The target is a Ska2 N-terminal domain-containing protein from Diptera.

Target sequence: MTTQDLTHLEQTVASAGTHLTTVQTKLSEVEKSLANPGEEIDDVCVMELLESMTEVKNEYQNLRKDLKEVQQLQKEMTNTLRYQMSTMKQTFNMLKRRIELKAPQN

Starting minibinder sequence: SSINEKAIEPIEIDMRIAKLLYIKAKAQPSQRDEVIEILEKLERFYAEEEPSDDPELQAARDELKALLAKKRKALEAQ

Predicted structure:
Amino acid sequence: MTTQDLTHLEQTVASAGTHLTTVQTKLSEVEKSLANPGEEIDDVCVMELLESMTEVKNEYQNLRKDLKEVQQLQKEMTNTLRYQMSTMKQTFNMLKRRIELKAPQN
Amino acid sequence: SSINEKAIEPIEIDMRIAKLLYIKAKAQPSQRDEVIEILEKLERFYAEEEPSDDPELQAARDELKALLAKKRKALEAQ
Repeated sequence: MTTQDLTHLEQTVASAGTHLTTVQTKLSEVEKSLANPGEEIDDVCVMELLESMTEVKNEYQNLRKDLKEVQQLQKEMTNTLRYQMSTMKQTFNMLKRRIELKAPQN
Repeated sequence: SSINEKAIEPIEIDMRIAKLLYIKAKAQPSQRDEVIEILEKLERFYAEEEPSDDPELQAARDELKALLAKKRKALEAQ
């Protein structure tokens, strides 16, 4: 994951959060207006809410895709570290056996 | 894991929108068929999403799908 990739991810999360805040504010206003007798729900407002939620859901799908890529890289790094640890253990054991077999006899 | 937690907010908002759509259809019977179609589109969106390994996210999706189906069927029965 490059520095540019992290910046893009951070910008996408911030954008989605801003969109959600705007949607929540507008949704709360519509819910409050329903307490008024005779008030009807505006078709244009509902369509705008649905469109905004489509955008947010697309942003979240893109974020989930990026997260899966990070998780795959993390898995690959873990496997590499396990292999390196196994190699170091084998080397240490071979050196330990060489020291034990090379007892000072001279 | 922070991204998965934030993915629950859109589901909670869609639940509120579904309830709003139901109220709209009840108050404006001429809008009933349009609201049913919108609820069906929302049901398809969440039915077509890949399953999540996060049990909280999957539970929220299942709750939303159940709510959408319940509201749609209630409108269809009118």

Every structure and every effect on binding described here is a computer prediction, and none has been measured.

## Round 1: Along the first helix

Is a variant carrying p.Arg16Met, p.Ile17Val, p.Leu20Ala and p.Lys24His predicted to be the better binder? No, it is predicted to be far worse, and we keep the starting design.

Consider what these binder residues do at the start. Arg16 forms a salt bridge with target Glu31 and a hydrogen bond with Ser28, and joins Ile17 against target Leu27. Leu20 nestles among the target's Val30, Leu34 and Ile41, while Lys24 pairs with target Asp43. The variant cannot be placed reliably on the target. Losing charge and hydrophobic bulk together probably explains this, but we cannot blame any single swap.

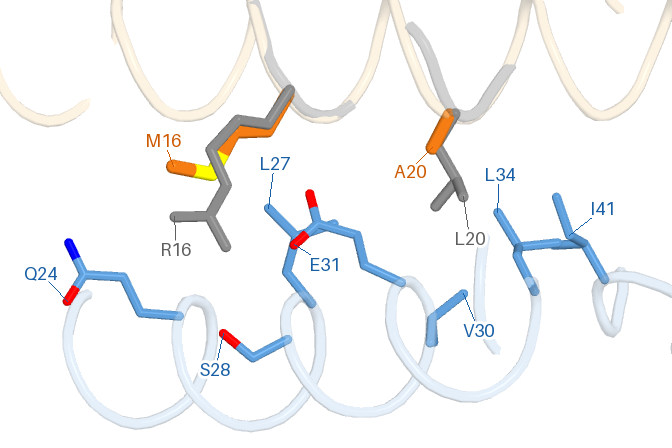
The p.Arg16Met and p.Leu20Ala swaps on the earlier pose near target Leu27, Glu31 and Leu34, with old side chains gray, new ones orange and target residues blue. Only one of the repeated predictions is pictured each time, with dashes for its possible hydrogen bonds; the discussion ignores those that don't recur across predictions.

## Round 2: Loop position 52

Does p.Ser52Trp improve predicted binding, or is it a liability? It improves it, and this variant becomes the best design so far.

Binder Ser52 has no lasting partner, whereas tryptophan lies against target Arg64, as broad aromatic rings often do with arginine. Arg64 also gains a salt bridge to binder Glu49 and hydrogen bonds to the backbone of binder Glu50 and Pro51, and it no longer sits near the like charge of binder Arg61. The ring seems to organize the loop around this target residue.

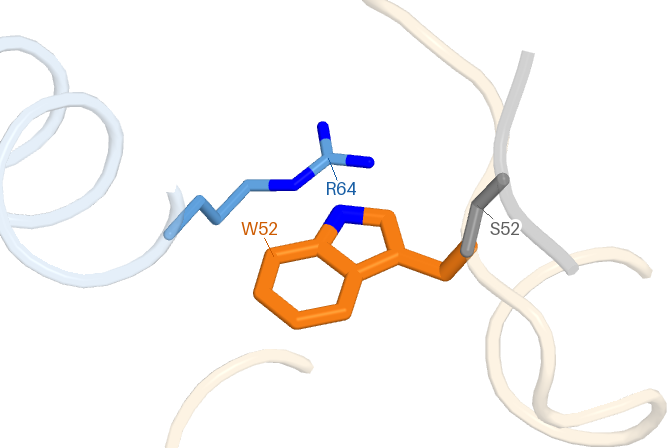
The p.Ser52Trp swap beside target Arg64.

## Round 3: Positions 6, 10 and 45

What happens to modelled affinity when p.Lys6Gln, p.Pro10Ile and p.Phe45Ile are introduced? It falls steeply, and all three are dropped.

Beforehand, binder Lys6 touches target Val13 and makes a backbone hydrogen bond to Tyr60, while binder Pro10 sits against target Leu20 and Tyr60. On the binder's second helix, Phe45 covers target Lys57 and Gln61. No dependable complex emerges for the variant, so we can only suspect that reshaping both helices spoils the fit.

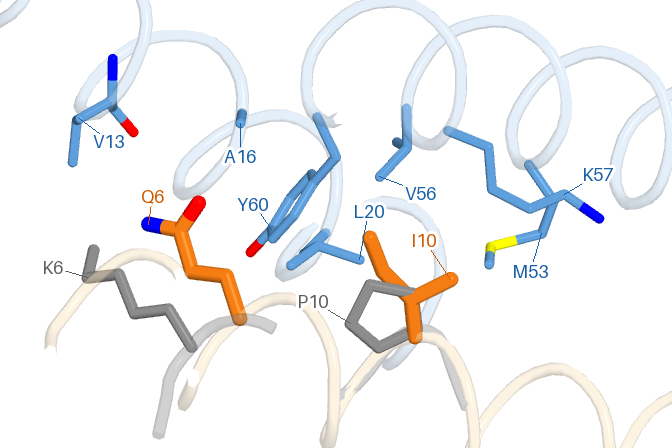
The p.Pro10Ile and p.Lys6Gln swaps on the earlier pose, near target Val13, Leu20 and Tyr60.

## Round 4: Loop position 31

Does p.Gln31Lys compromise recognition of the target? No, predicted recognition improves, and the swap is carried forward.

Binder Gln31 only grazes target Asp43. Lysine brings a positive charge to that carboxylate and forms a salt bridge, the likely source of the gain. Nearby, binder Lys24 stops resting against Asp43 and hydrogen-bonds to the backbone of target Ile41, while binder Gln28 settles against target Glu40.

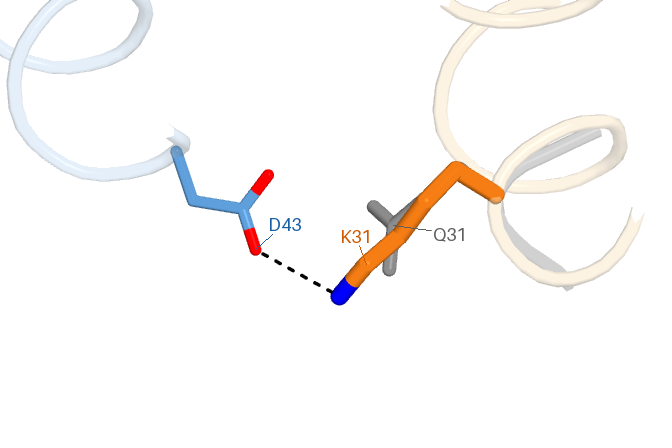
The p.Gln31Lys swap beside target Asp43.

## Round 5: Position 45

After p.Phe45Leu, is this a worse binder than the best design so far? Yes, it is predicted to bind far worse, so phenylalanine stays.

The ring spans target Lys57 and Gln61, but leucine reaches only Lys57. Binder Ile3 also loses target Leu63, and binder Lys6 no longer leans on target Tyr60. A new hydrogen bond from binder Glu49 to Gln61 apparently cannot replace what the wide, flat side chain provides.

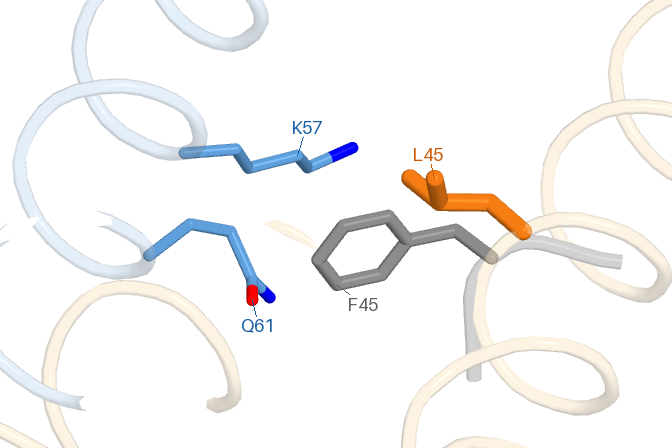
The p.Phe45Leu swap with target Lys57 and Gln61.

## Round 6: Position 21

Is the p.Leu21Ile variant predicted to be the better binder here? No, it is predicted to be comparable, and leucine is retained.

On the binder's first helix, Leu21 just brushes target Val46, and isoleucine makes fuller contact. The side chains are alike in size and hydrophobicity, which may be why the closer touch counts for so little.

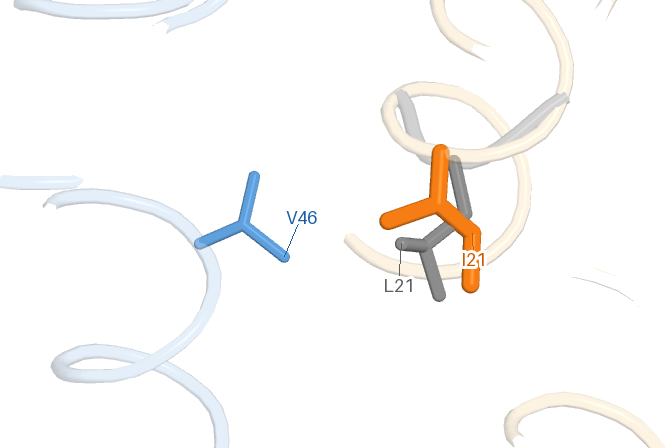
The p.Leu21Ile swap beside target Val46.

## Round 7: Serine at 16

Does p.Arg16Ser improve binding, or is it a liability? It is predicted to be a severe liability and is discarded.

Binder Arg16 lays its long stem across target Leu27, hydrogen-bonds to Ser28 and pairs with Glu31. Serine has neither the reach nor the charge, and the variant finds no convincing position on the target. This time the swap comes alone, so we can tie the loss to position 16.

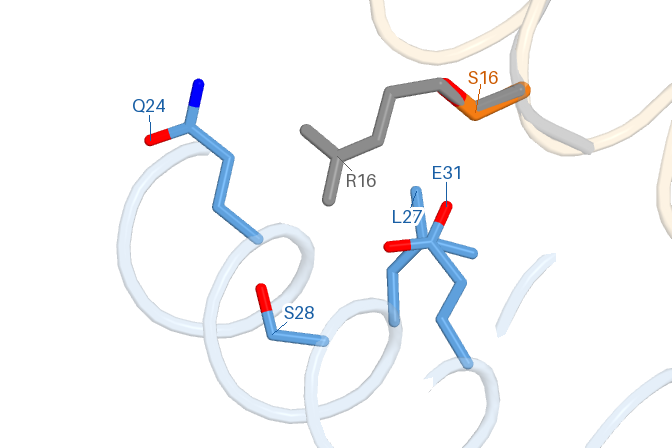
The p.Arg16Ser swap on the earlier pose, with target Leu27, Ser28 and Glu31.

## Round 8: Position 9

What happens to affinity when p.Glu9Lys is introduced? Computed affinity holds steady, and we keep glutamate.

Either side chain rests against target Leu20 from the binder's first helix, and neither forms a salt bridge with the target. The contact presumably uses the hydrocarbon stem that both possess, leaving the charge free to reverse.

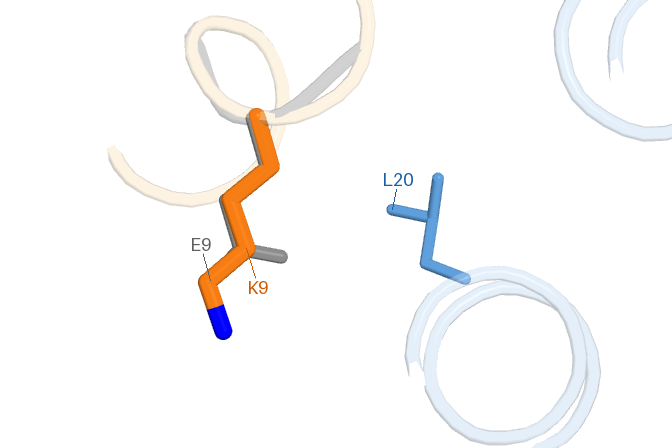
The p.Glu9Lys swap beside target Leu20.

## Round 9: Proline at 16

Does p.Arg16Pro compromise recognition of the target? Yes, predicted recognition is badly compromised, so arginine remains.

Proline cannot reproduce arginine's polar links to target Ser28 and Glu31, and the binder's placement becomes uncertain. It may also distort the helix, since it lacks a backbone amide hydrogen. But serine fares badly here too, so the missing arginine is the simpler explanation.

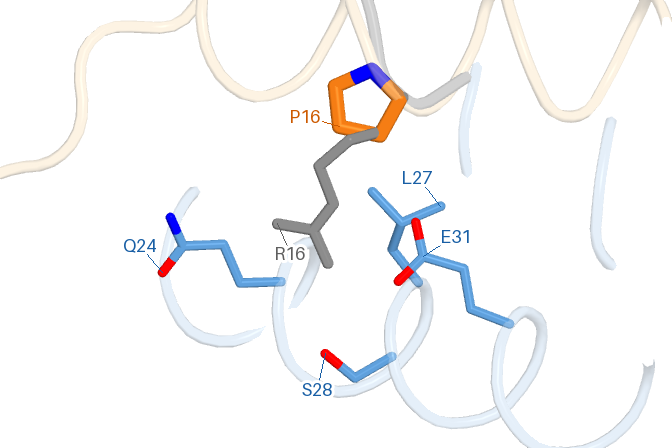
The p.Arg16Pro swap on the earlier pose, with target Leu27, Ser28 and Glu31.

## Round 10: Positions 10, 14 and 49

With p.Pro10Ala, p.Asp14Leu and p.Glu49Gln, is the binder worse than the best design so far? No, it is predicted to bind better, and all three swaps are kept.

The binder shifts on the target. Its Ala10 only skims target Val23, Leu27 and Tyr60, whereas proline sits against Leu20 and Tyr60. Position 14 trades a salt bridge with target Lys57 for hydrophobic contact with Leu27, which binder Ile13 now joins. Position 49 gives up its salt bridge with target Arg64. Meanwhile target Tyr60 leaves binder Lys6 and Ala7 and meets binder Phe45.

A more regular helix and better burial of Leu27 could outweigh the lost salt bridges, although the swaps' contributions cannot be separated.

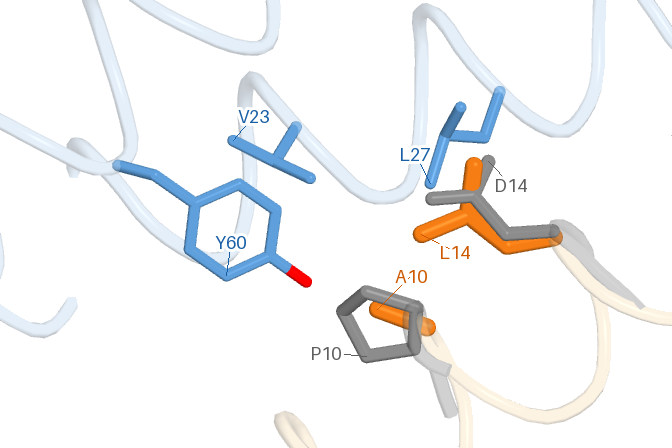
The p.Pro10Ala and p.Asp14Leu swaps near target Val23, Leu27 and Tyr60, with the old binder laid onto the new pose.

## Round 11: Positions 6, 7 and 71

Is a variant with p.Lys6Arg, p.Ala7Met and p.Lys71Leu predicted to be the better binder? No, it is predicted to be much worse and is set aside.

Binder Arg6 keeps lysine's contact with target Leu20 and adds a hydrogen bond to the backbone of Gly17. Binder Met7 presses on target Tyr60, which alanine hardly reaches, while binder Phe45 loses that tyrosine. Position 71, on the binder's third helix, has no stable target contact either way. Perhaps methionine displaces a more useful partner, but these contacts do not establish that.

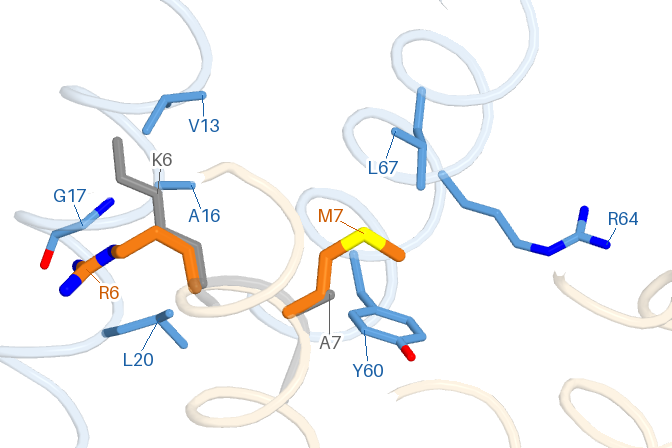
The p.Lys6Arg and p.Ala7Met swaps near target Gly17, Leu20 and Tyr60, with the old binder laid onto the new pose.

## Round 12: Position 7

Does p.Ala7Met alone improve binding, or is it a liability? In the prediction it is a large liability, and the variant is not kept.

Methionine turns alanine's faint touch on target Leu20 into full contact. Binder Ile3 gains target Ala16, and binder Lys6 hydrogen-bonds to target Thr21. These look like gains, so the contacts do not explain the result. Nor does binder Phase45 lose target Tyr60 here, which weakens our displacement idea.

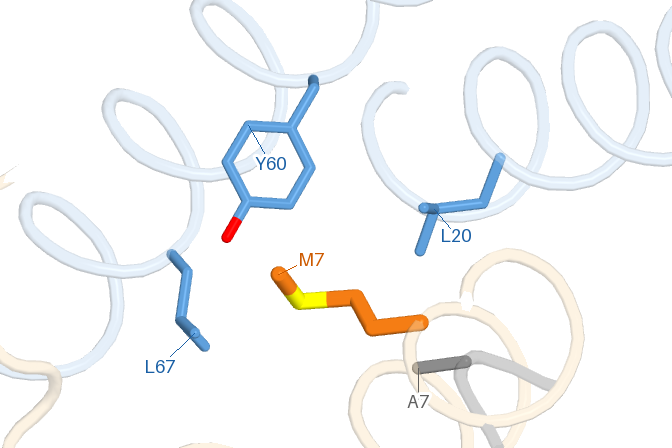
The p.Ala7Met swap with target Leu20, Tyr60 and Leu67.

## Round 13: Position 13

What happens to affinity when p.Ile13Met enters the first helix? Predicted affinity falls sharply, and isoleucine stays.

Binder Ile13 fits against target Leu27 and Glu31. Methionine keeps Leu27 but exchanges Glu31 for Gln24 and Ser28. A compact, branched side chain may suit this spot better than a flexible one that must give up freedom to bind.

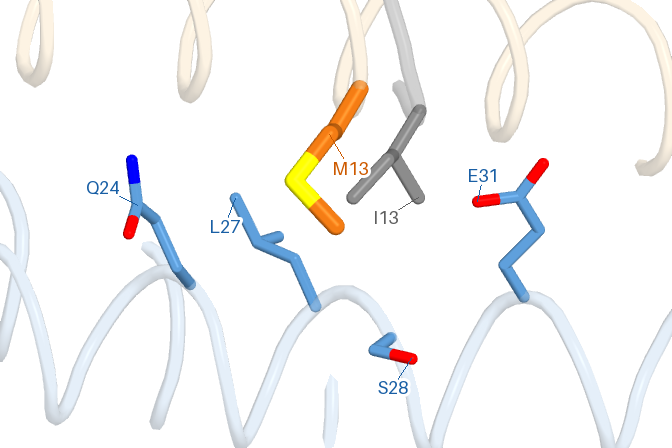
The p.Ile13Met swap among target Gln24, Leu27, Ser28 and Glu31.

## Round 14: Positions 6, 7, 61 and 74

Do p.Lys6Arg, p.Ala7Met, p.Arg61Leu and p.Ala74Ser together compromise recognition? No, modelled recognition improves, giving a new best design so far.

Binder Arg6 still meets target Leu20 and now hydrogen-bonds to Thr21 and Gln24. Binder Met7 reaches beyond alanine to lie between target Leu20 and Leu63. On the third helix, neither original residue holds a target contact; Leu61 now lightly touches target Tyr60, and Ser74 remains unengaged. Binder Tyr46 and Gln49 also close around Tyr60, and the backbone of binder Pro51 bonds to target Arg64.

Notice that the same swaps at 6 and 7 belong to a much worse variant in round 11. Removing the bulky, charged binder Arg61 may let them settle differently, but no variant isolates that change.

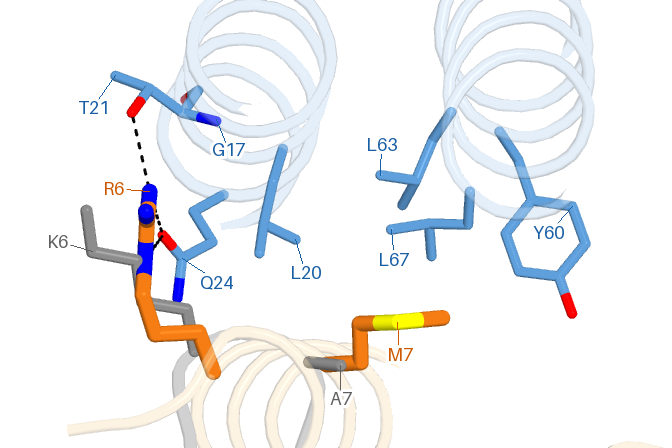
The p.Lys6Arg and p.Ala7Met swaps with target Leu20, Thr21, Gln24 and Leu63.

## Round 15: Positions 7, 16, 45 and 52

After p.Met7Leu, p.Arg16Tyr, p.Phe45Met and p.Trp52Leu, is this a worse binder than the best design so far? Yes, it is expected to bind far worse, and none is adopted.

Before the swaps, binder Met7 contacts target Leu20 and Leu63, and binder Arg16 pairs with target Glu31. The binder's Phe45 and Trp52 flank target Tyr60, with the tryptophan also hydrogen-bonding to it. The variant yields no trustworthy arrangement. Earlier rounds make the lost arginine and rings plausible causes, though their shares are unknown.

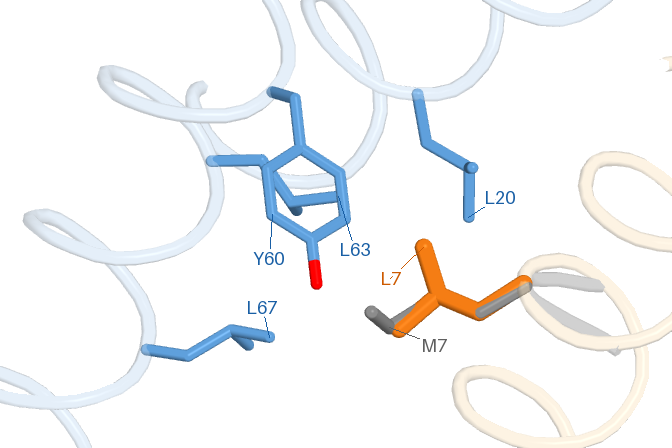
The p.Met7Leu swap on the earlier pose, near target Leu20, Tyr60, Leu63 and Leu67.

## Round 16: Asparagine at 6

Is the p.Arg6Asn variant predicted to be the better binder? No, it is predicted to be worse, so we keep arginine.

Asparagine preserves the contact with target Leu20 and the backbone hydrogen bond to Gln24. The side-chain bonds to target Thr21 and Gln24 disappear, probably because asparagine is too short.

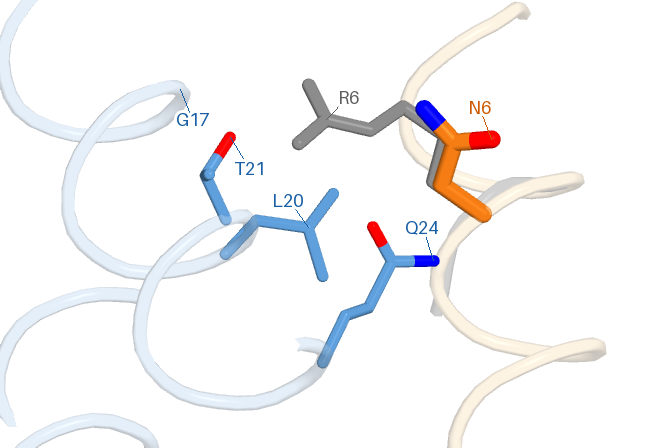
The p.Arg6Asn swap with target Leu20, Thr21 and Gln24.

## Round 17: Lysine at 6

Does returning to lysine with p.Arg6Lys improve binding, or is it a liability? It is a major predicted liability, and arginine stays.

Lysine retains the charge, the contact with target Leu20, the bond to Thr21 and the backbone bond to Gln24, but loses the side-chain bond to Gln24. Asparagine lacks that bond too, suggesting that arginine's forked tip matters here. The contacts do not explain why lysine suffers more.

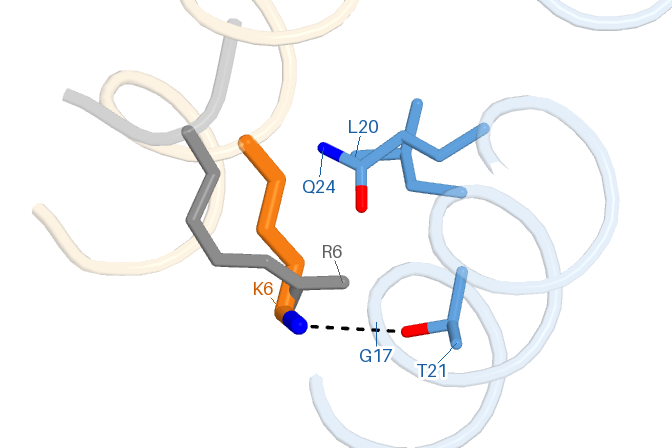
The p.Arg6Lys swap with target Leu20, Thr21 and Gln24.

## What the target asks for

The best design overall comes from round 14. It carries p.Lys6Arg, p.Ala7Met, p.Pro10Ala, p.Asp14Leu, p.Gln31Lys, p.Glu49Gln, p.Ser52Trp, p.Arg61Leu and p.Ala74Ser. It is predicted to bind far better than the start, with a confidently modelled interface.

Final sequence: SSINERMIEAIEILMRIAKLLYIKAKAQPSKRDEVIEILEKLERFYAEQEPWDDPELQAALDELKALLAKKRKSLEAQ

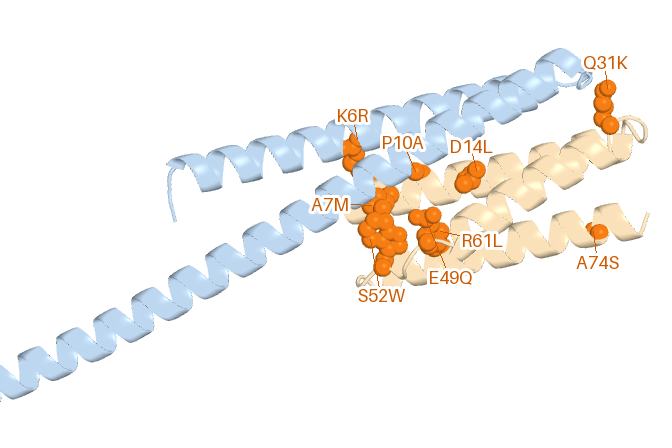
The final complex, with the target pale blue, the binder pale orange and side chains that differ from the start as orange spheres.

Along the binder's first helix, the predictions favor long polar side chains flanking hydrophobic ones: Arg6 for target Thr21 and Gln24, branched Ile13 for target Leu27, and Arg16 for target Glu31. Farther along, binder Leu20 and Lys24 cover target Leu34, though neither is tested alone, and a positive charge at binder position 31 suits target Asp43.

Around target Tyr60 and Arg64, the predictions favor large aromatic residues, with binder Phe45 on the second helix and Trp52 in the following loop. Binder Ala10, Leu14, Gln49 and Leu61 are supported only as parts of combinations, and Met7 depends on its company. Binder positions 9 and 21 tolerate the swaps tried.

The predictions argue against replacing the binder's Arg6 or Arg16, removing the ring at 45, putting methionine at 13, or adding methionine at 7 on its own. They favor judging each side chain within the whole interface, because extra contacts alone do not ensure better predicted binding.